Designing a minibinder against a DUF6912 family protein

The target is a DUF6912 family protein from Propionibacteriaceae, possibly a single domain of it.

Target sequence: MAQRVLVCIPARRATPGELWTRAESGPVQAFTANRALYDALGYSEDMDEEADHAALVLASVWGLTQFGERFVLTAEVGPDQIAPGAEAANGGVAVTGLRPGQVVAFFTDPDEDAEAAASAAGGLSIDEAWELPEIEELLVRDLQWHDIDEWSR

Starting binder: LVERLTSEDLEEVGELIVRMQKNRDPETARRFEEALERGDSEGIRELLRAFVRPDPKKHIVILTFLRARQ

Predicted structure:
């Protein structure tokens, strides 16, 4: 049985083809609960659920800076698909060979009005974005889980 | 975010931080434990301010806790 790694992949909700074009061209940026993430947030080794949630939140902030929205796919990938990525100190990795069948769910903002936060955060690093007052107010809103079948892959 | 926690939330987040830091940073864990034993909610808030101040992303620890209460 192949070992699986949970990764959180920021994307644009309205344009699934953009993700698959990126995946065909090379590695795709994601976030995962790796040692760097545990160390960044101070989690102990027994806090896998908390760390997985943190990876989702960090992915959502990166997506906000890059795509202007909090839309995050979750996927189960093989360890051989994980390569160094941007935001490595925050659990960032790059996923190679991502296939549509590996994507299991998506998470999105329950309110869709994030325009002020998206405008303020555009182009920033995660650490820069976290200093913005618009981000703190946005992040209190829990991302809502959806089965991937609700998304036009 | 730290400023909006109730006394009950502060106690529960404080207990979480003790579990997180017991092996990683025992002195921080001890400070939270002492405040918890005294029922010193505002002491816990000050310790939380110190915990998040070097890296605001550590607010994620509080966010995860708040979601678990839903």

All structures and binding changes here are computed predictions, not laboratory measurements.

1. What does P56→V do in helix 4 of the starting binder? It is expected to hurt. Valine still rests against the target's W130, but proline's backbone hydrogen bond to that residue disappears, as does a salt bridge between binder R19 and target D46. Proline's rigid ring may hold the backbone in a useful position. The starting binder remains the template, the best design so far, on which each candidate is built and against which it is judged.

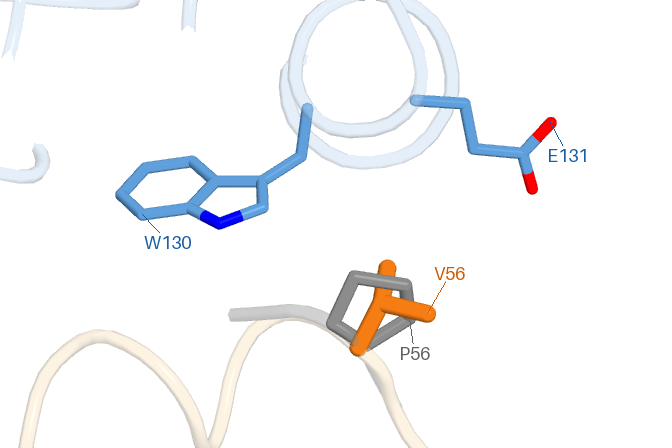
P56→V near target W130 and E131, with the old side chain gray, the new one orange and target residues blue. In every panel, a dashed line is a polar contact in that particular model; the text follows the consensus of the predictions, so the two can differ.

2. How does L1→Y + R19→M + V61→A + R67→Y fare? This candidate ranks lower and is set aside. Replacing the arginines removes salt bridges to target D46 and D142, while position 1 trades a backbone hydrogen bond with target E136 for packing against V140. Binder A61 gains contact with target L41 and a backbone hydrogen bond to Y43. Losing positive charge beside an acidic surface may be costly, but no single mutation can be blamed.

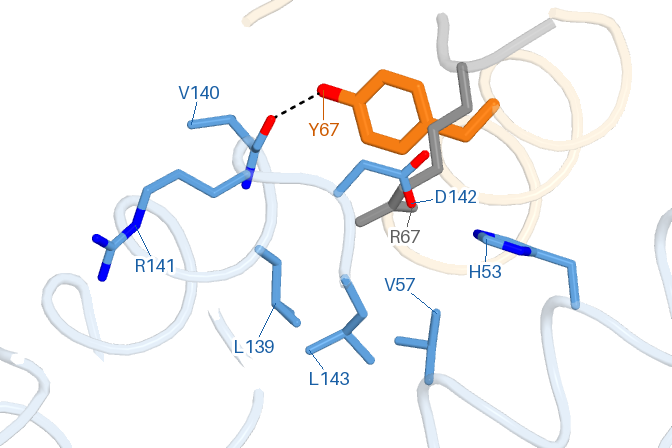
R67→Y with target H53, V140 and D142 among the surrounding residues.

3. What comes of K22→R + V61→T + L63→D + T64→S? Predicted binding is weaker, so the template stays. Binder L63 lies against the target's hydrophobic L139, whereas the charged aspartate finds no lasting partner, a plausible source of the loss. Binder T61 still meets target Y43, and S64 keeps the hydrogen bond to target H53 without threonine's packing. Position 22 makes no consistent contact either way. The separate effects cannot be read from this combination.

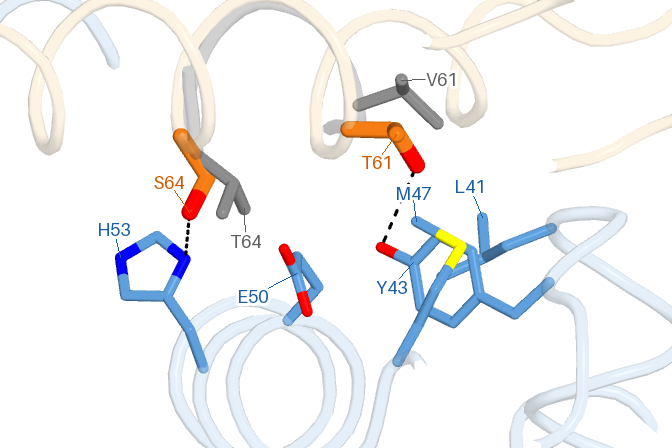
T64→S and V61→T beside target Y43, E50 and H53.

4. What happens when R24→E reverses a charge in a binder loop? The predicted effect is negative, and arginine stays. R24 forms a salt bridge with target D39, leans on G42 and donates a hydrogen bond to the backbone of Y43. Glutamate maintains none of these. Although the target's positive R35 is also nearby, this spot appears to prefer a long, positive hydrogen bond donor.

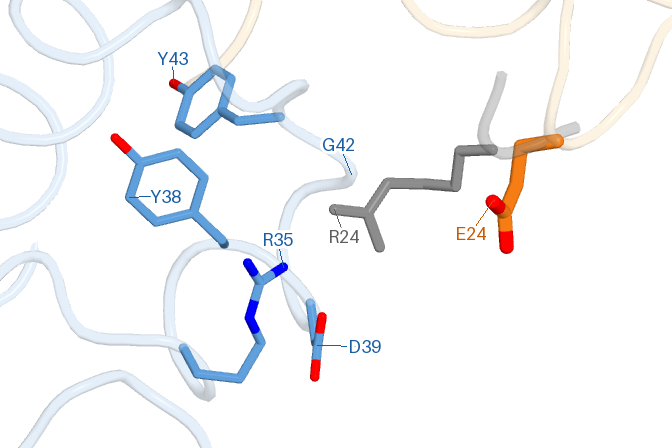
R24→E near target R35, D39, G42 and Y43.

5. What follows from R67→A in helix 4? It is predicted to be tolerated, ranking about level with the template, which is retained. Arginine makes a hydrogen bond to target H53 and a salt bridge to D142, while alanine only grazes them. Those bonds seem to add little overall, perhaps because their benefit is offset by the cost of shedding water and immobilizing a flexible side chain.

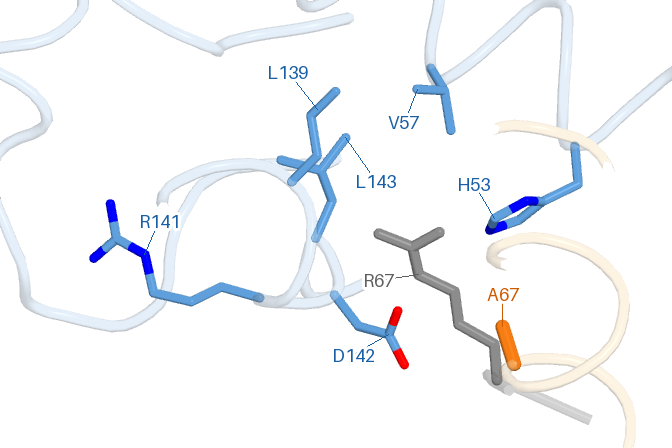
R67→A alongside target H53, R141 and D142.

6. How does M20→W + P56→L + K57→E + L63→V compare? It ranks lower and is dropped. Binder K57 makes a salt bridge to target D127, bonds to N90 and lies against W130; glutamate gives all this up. Position 56 loses its backbone hydrogen bond, although binder W20 gains one to the backbone of target L41 and V63 still reaches target L139. The binder also shifts, breaking the polar contacts of its R24. Charge reversal near target D127 is a reasonable suspect, but is not isolated here.

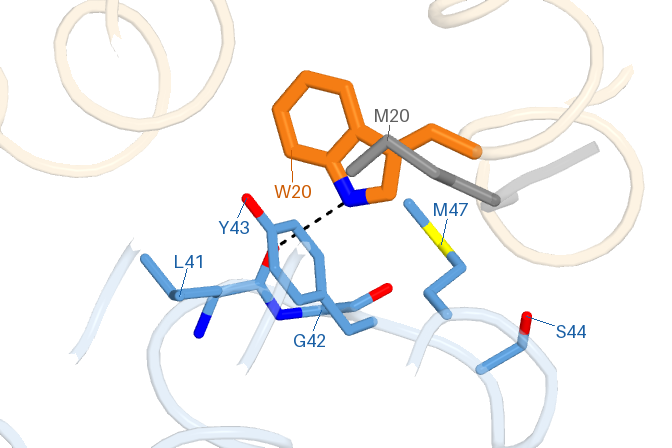
M20→W near target L41, G42, Y43 and M47.

7. What is the effect of K58→N in helix 4? It is predicted to be severely damaging, and lysine is kept. Binder K58 only brushes target A40 and L41, yet with asparagine the binder cannot be placed reliably on the target. Such faint contacts do not explain so large a loss. Lysine's charge or its greater tendency to form a helix might matter.

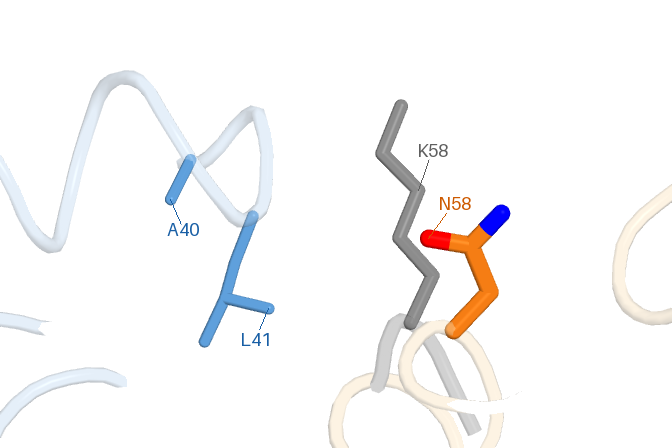
K58→N next to target A40 and L41.

8. What does T64→S do on its own? It is expected to help, and this candidate becomes the template. Serine lacks threonine's methyl group but keeps the hydroxyl, preserving the hydrogen bond and packing with target H53. Contact with target E50 goes, as does the salt bridge from binder R67 to target D142, so the contacts offer no clear reason for the gain. A smaller, unbranched residue may sit more easily in this helix. The loss in candidate 3 therefore probably involves its other mutations.

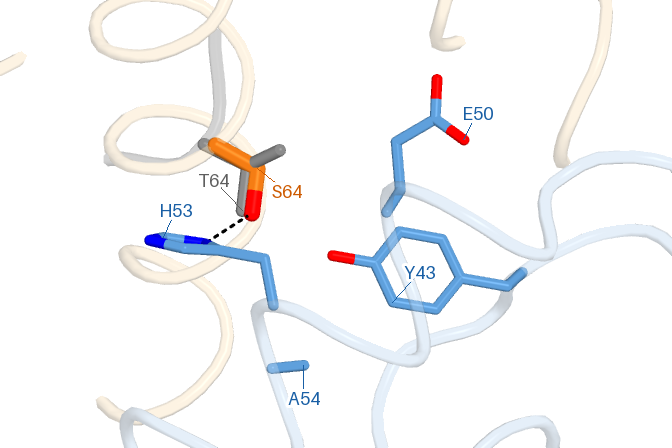
T64→S among target Y43, E50, H53 and A54.

9. How does the template respond to I60→K? Predicted binding is far weaker, and the mutation is discarded. From helix 4, isoleucine fits into a hydrophobic pocket formed by target L41, A54, V57, L58 and W130. With lysine, no dependable arrangement of the complex emerges. The likely reason is the high cost of burying a charge among nonpolar side chains.

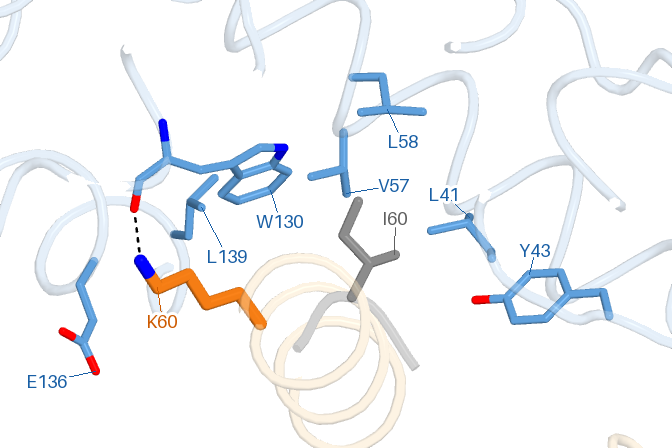
I60→K with target L41, V57, L58 and W130 around it.

10. Where does L63→N in helix 4 rank? It comes out about even, leaving the template unchanged. Leucine sits against target L139, which the smaller, polar asparagine hardly reaches. Elsewhere, binder K57 gains contact with target L58, binder V61 with target L41, and binder R67 recovers its salt bridge. These adjustments may compensate, or leucine's bulk may simply be unnecessary.

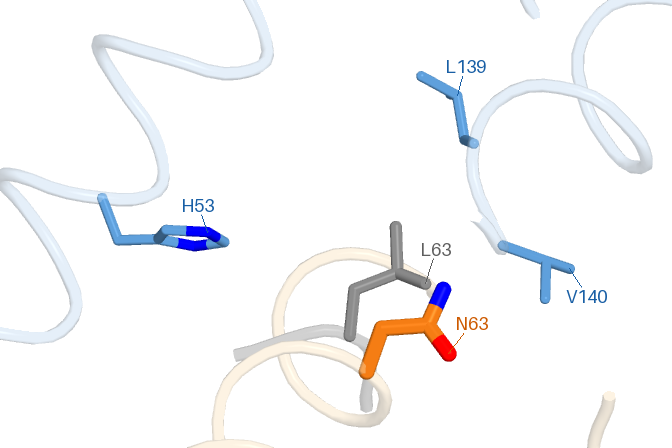
L63→N near target H53, L139 and V140.

11. What does R67→Y do as a single mutation? The predicted effect is roughly neutral, and it is not carried forward. Tyrosine stays against target H53 but loses arginine's hydrogen bond to it and the contact with target D142. Like the alanine result, this suggests that position 67 does not need a positive charge.

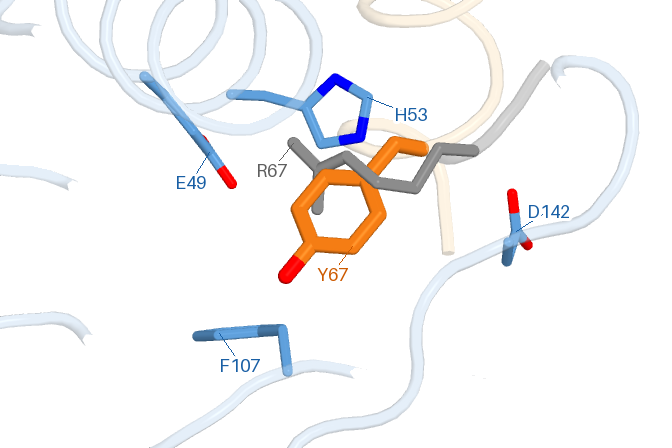
R67→Y beside target E49, H53, F107 and D142.

12. What about P56→E? It is predicted to be damaging, so proline remains. Glutamate keeps the backbone hydrogen bond to target W130, but its side chain now lies against the acidic E131. Binder R24 also loses its salt bridge and hydrogen bond, while binder R4 and R19 gain salt bridges. Valine keeps the packing with W130 and glutamate keeps the bond, yet neither matches proline, suggesting that its shape and rigidity matter.

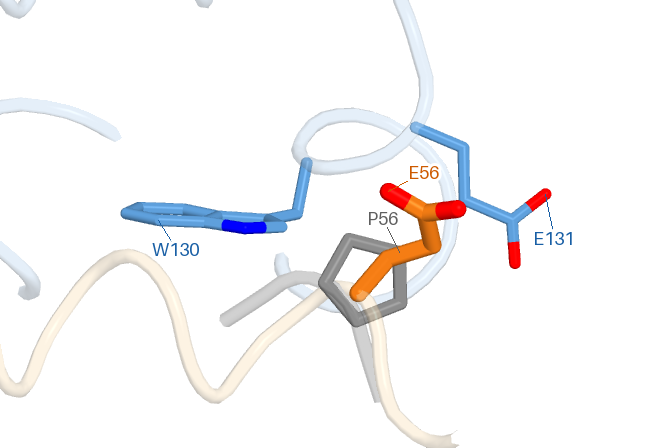
P56→E alongside target W130 and E131.

13. How does R24→G affect the design? The candidate ranks far lower and is rejected. Glycine has no side chain to replace arginine's contacts with target D39, G42 and Y43, and the binder's placement becomes uncertain. Glutamate also loses those contacts, with a milder penalty on the earlier template, so glycine may do further harm by loosening the loop.

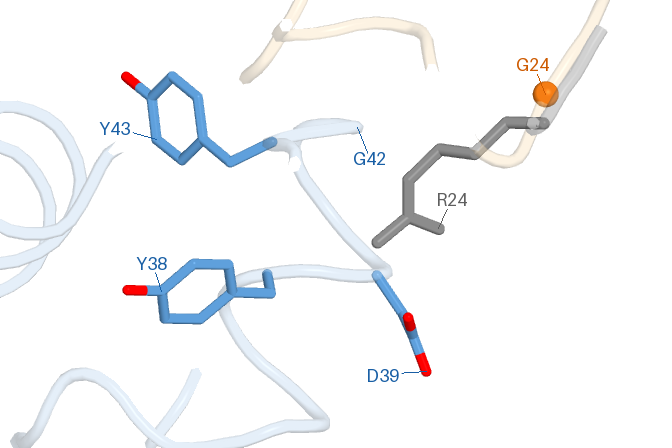
R24→G, laid onto the earlier design's pose, near target Y38, D39, G42 and Y43.

14. What difference does I60→L make? It is expected to hurt, and isoleucine stays. Leucine touches the same target residues, L41, A54, V57, L58 and W130, so the contacts alone do not account for the result. The two side chains are equal in size but branch at different carbons, which suggests that the pocket selects for shape as well as hydrophobicity.

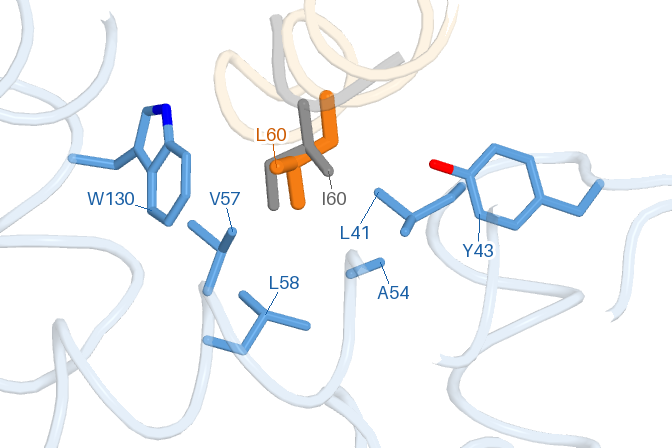
I60→L amid target L41, A54, V57, L58 and W130.

15. What results from R19→K in helix 1? It is predicted to be tolerated, with no clear change, and the template keeps arginine. Lysine preserves the salt bridge to target D46 while giving up contact with M47. Either positive side chain appears adequate beside this target loop.

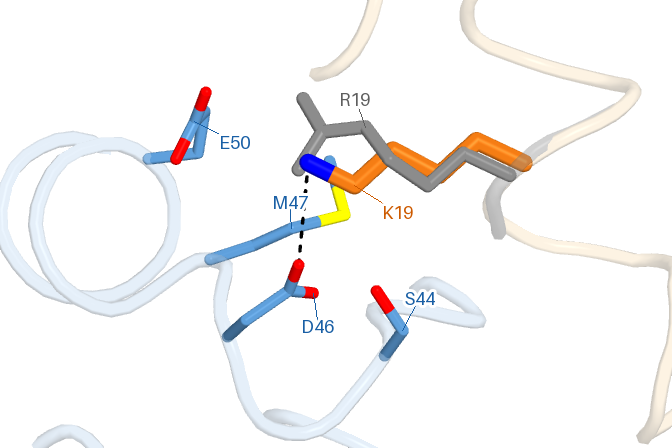
R19→K near target S44, D46, M47 and E50.

16. How does K57→M in helix 4 turn out? The predicted effect is strongly negative, so lysine is retained. Methionine still lies along target N90 and W130 and also reaches L58 and I126. However, it loses the hydrogen bond to target N90 and the salt bridge to D127. Extra nonpolar contact apparently cannot replace lysine's charged tip, a reading consistent with the glutamate in candidate 6.

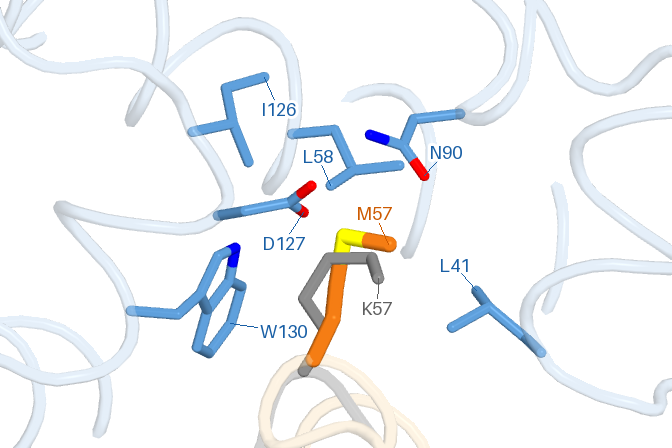
K57→M among target L58, N90, I126, D127 and W130.

17. What happens with L16→K + V61→I + R67→L + A68→S? The candidate ranks higher and becomes the template, carrying all four mutations. Binder L67 leaves target H53 and settles against V140 and D142, while I61 keeps valine's contact with target Y43. Binder K16 only skims target M47 and E50, and position 68 still has no regular partner. Elsewhere, binder L63 reaches target V57 and binder Q70 bonds to the backbone of target V140, although binder S64 loses its hydrogen bond. Better hydrophobic seating of helix 4 could explain the gain, but the credit belongs to the set.

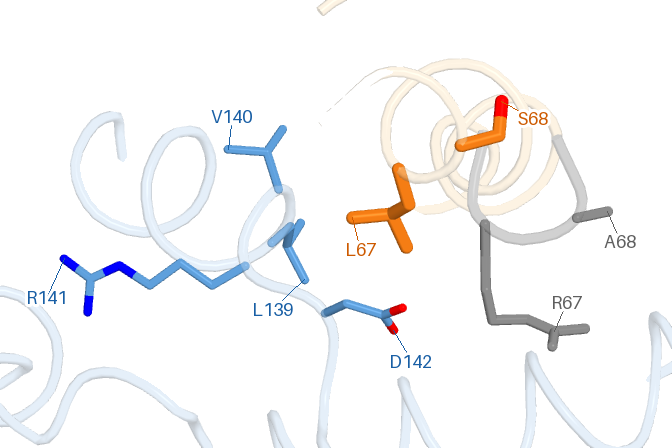
R67→L and A68→S near target L139, V140, R141 and D142, with the old binder laid onto the new pose.

18. What does L63→A do to the template? It is predicted to be advantageous and is kept. Alanine still touches target L139 but no longer V57, and binder Q70 loses its hydrogen bond. Meanwhile, binder L1 comes to rest against target L139 and V140, and binder H59 against target E136. A small side chain may let these neighbors approach, and the tolerance of asparagine likewise suggests that bulk is dispensable here.

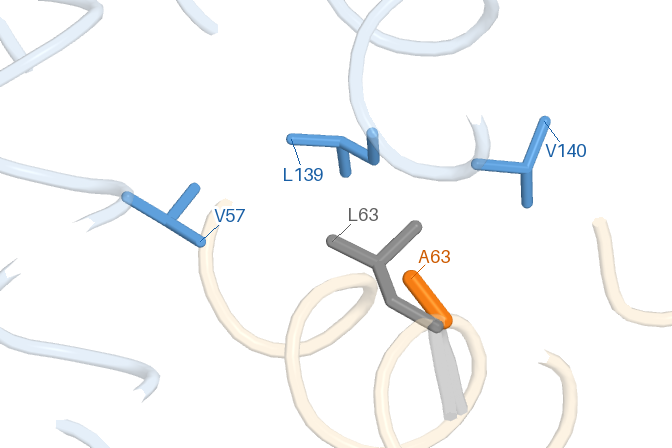
L63→A beside target V57, L139 and V140.

The best design overall is candidate 18, which ranks far higher than the starting binder and has a confidently predicted interface. It carries L16→K + V61→I + L63→A + T64→S + R67→L + A68→S.

Final binder: LVERLTSEDLEEVGEKIVRMQKNRDPETARRFEEALERGDSEGIRELLRAFVRPDPKKHIIIASFLLSRQ

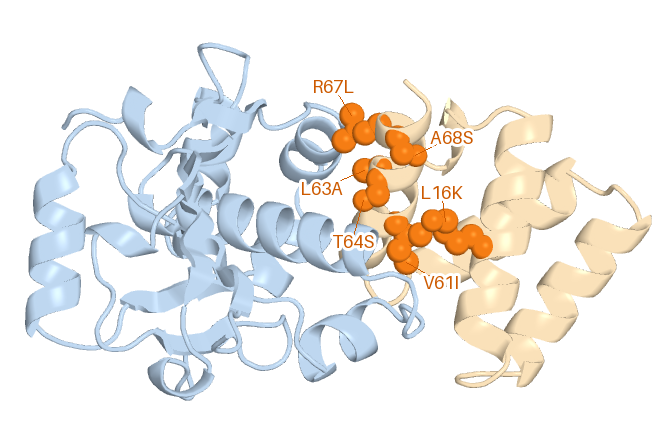
The whole final complex, with the target pale blue, the binder pale orange and side chains that differ from the start as orange spheres.

What does this target want from a binder? The predictions favor a hydrophobic anchor on helix 4 supported by well-placed positive charges. Binder I60 fills the pocket of target L41, A54, V57, L58 and W130, where isoleucine is preferred even to leucine. Binder K57 pairs with target D127 and N90, binder R24 holds the target's D39, G42 and Y43, and binder P56 sets a rigid ring against target W130. Binder K58, which meets target L41 in the final complex, also appears important, for less obvious reasons.

Further along helix 4, the predictions favor small residues: alanine at 63 against target L139, and serine at 64, whose hydrogen bond to target H53 is present again in the final complex. Binder I61, L67, S68 and K16, the last now forming a salt bridge with target E50, are supported only as a group. Position 67 accepts quite different side chains, and position 19 takes arginine or lysine.

The predictions argue against putting a charge at binder position 60, removing the positive side chains at 24, 57 or 58, and replacing P56. They also caution against judging a residue by its contacts alone: the well-connected R67 can be replaced with little predicted effect, while changing the lightly engaged K58 to asparagine is expected to weaken binding greatly.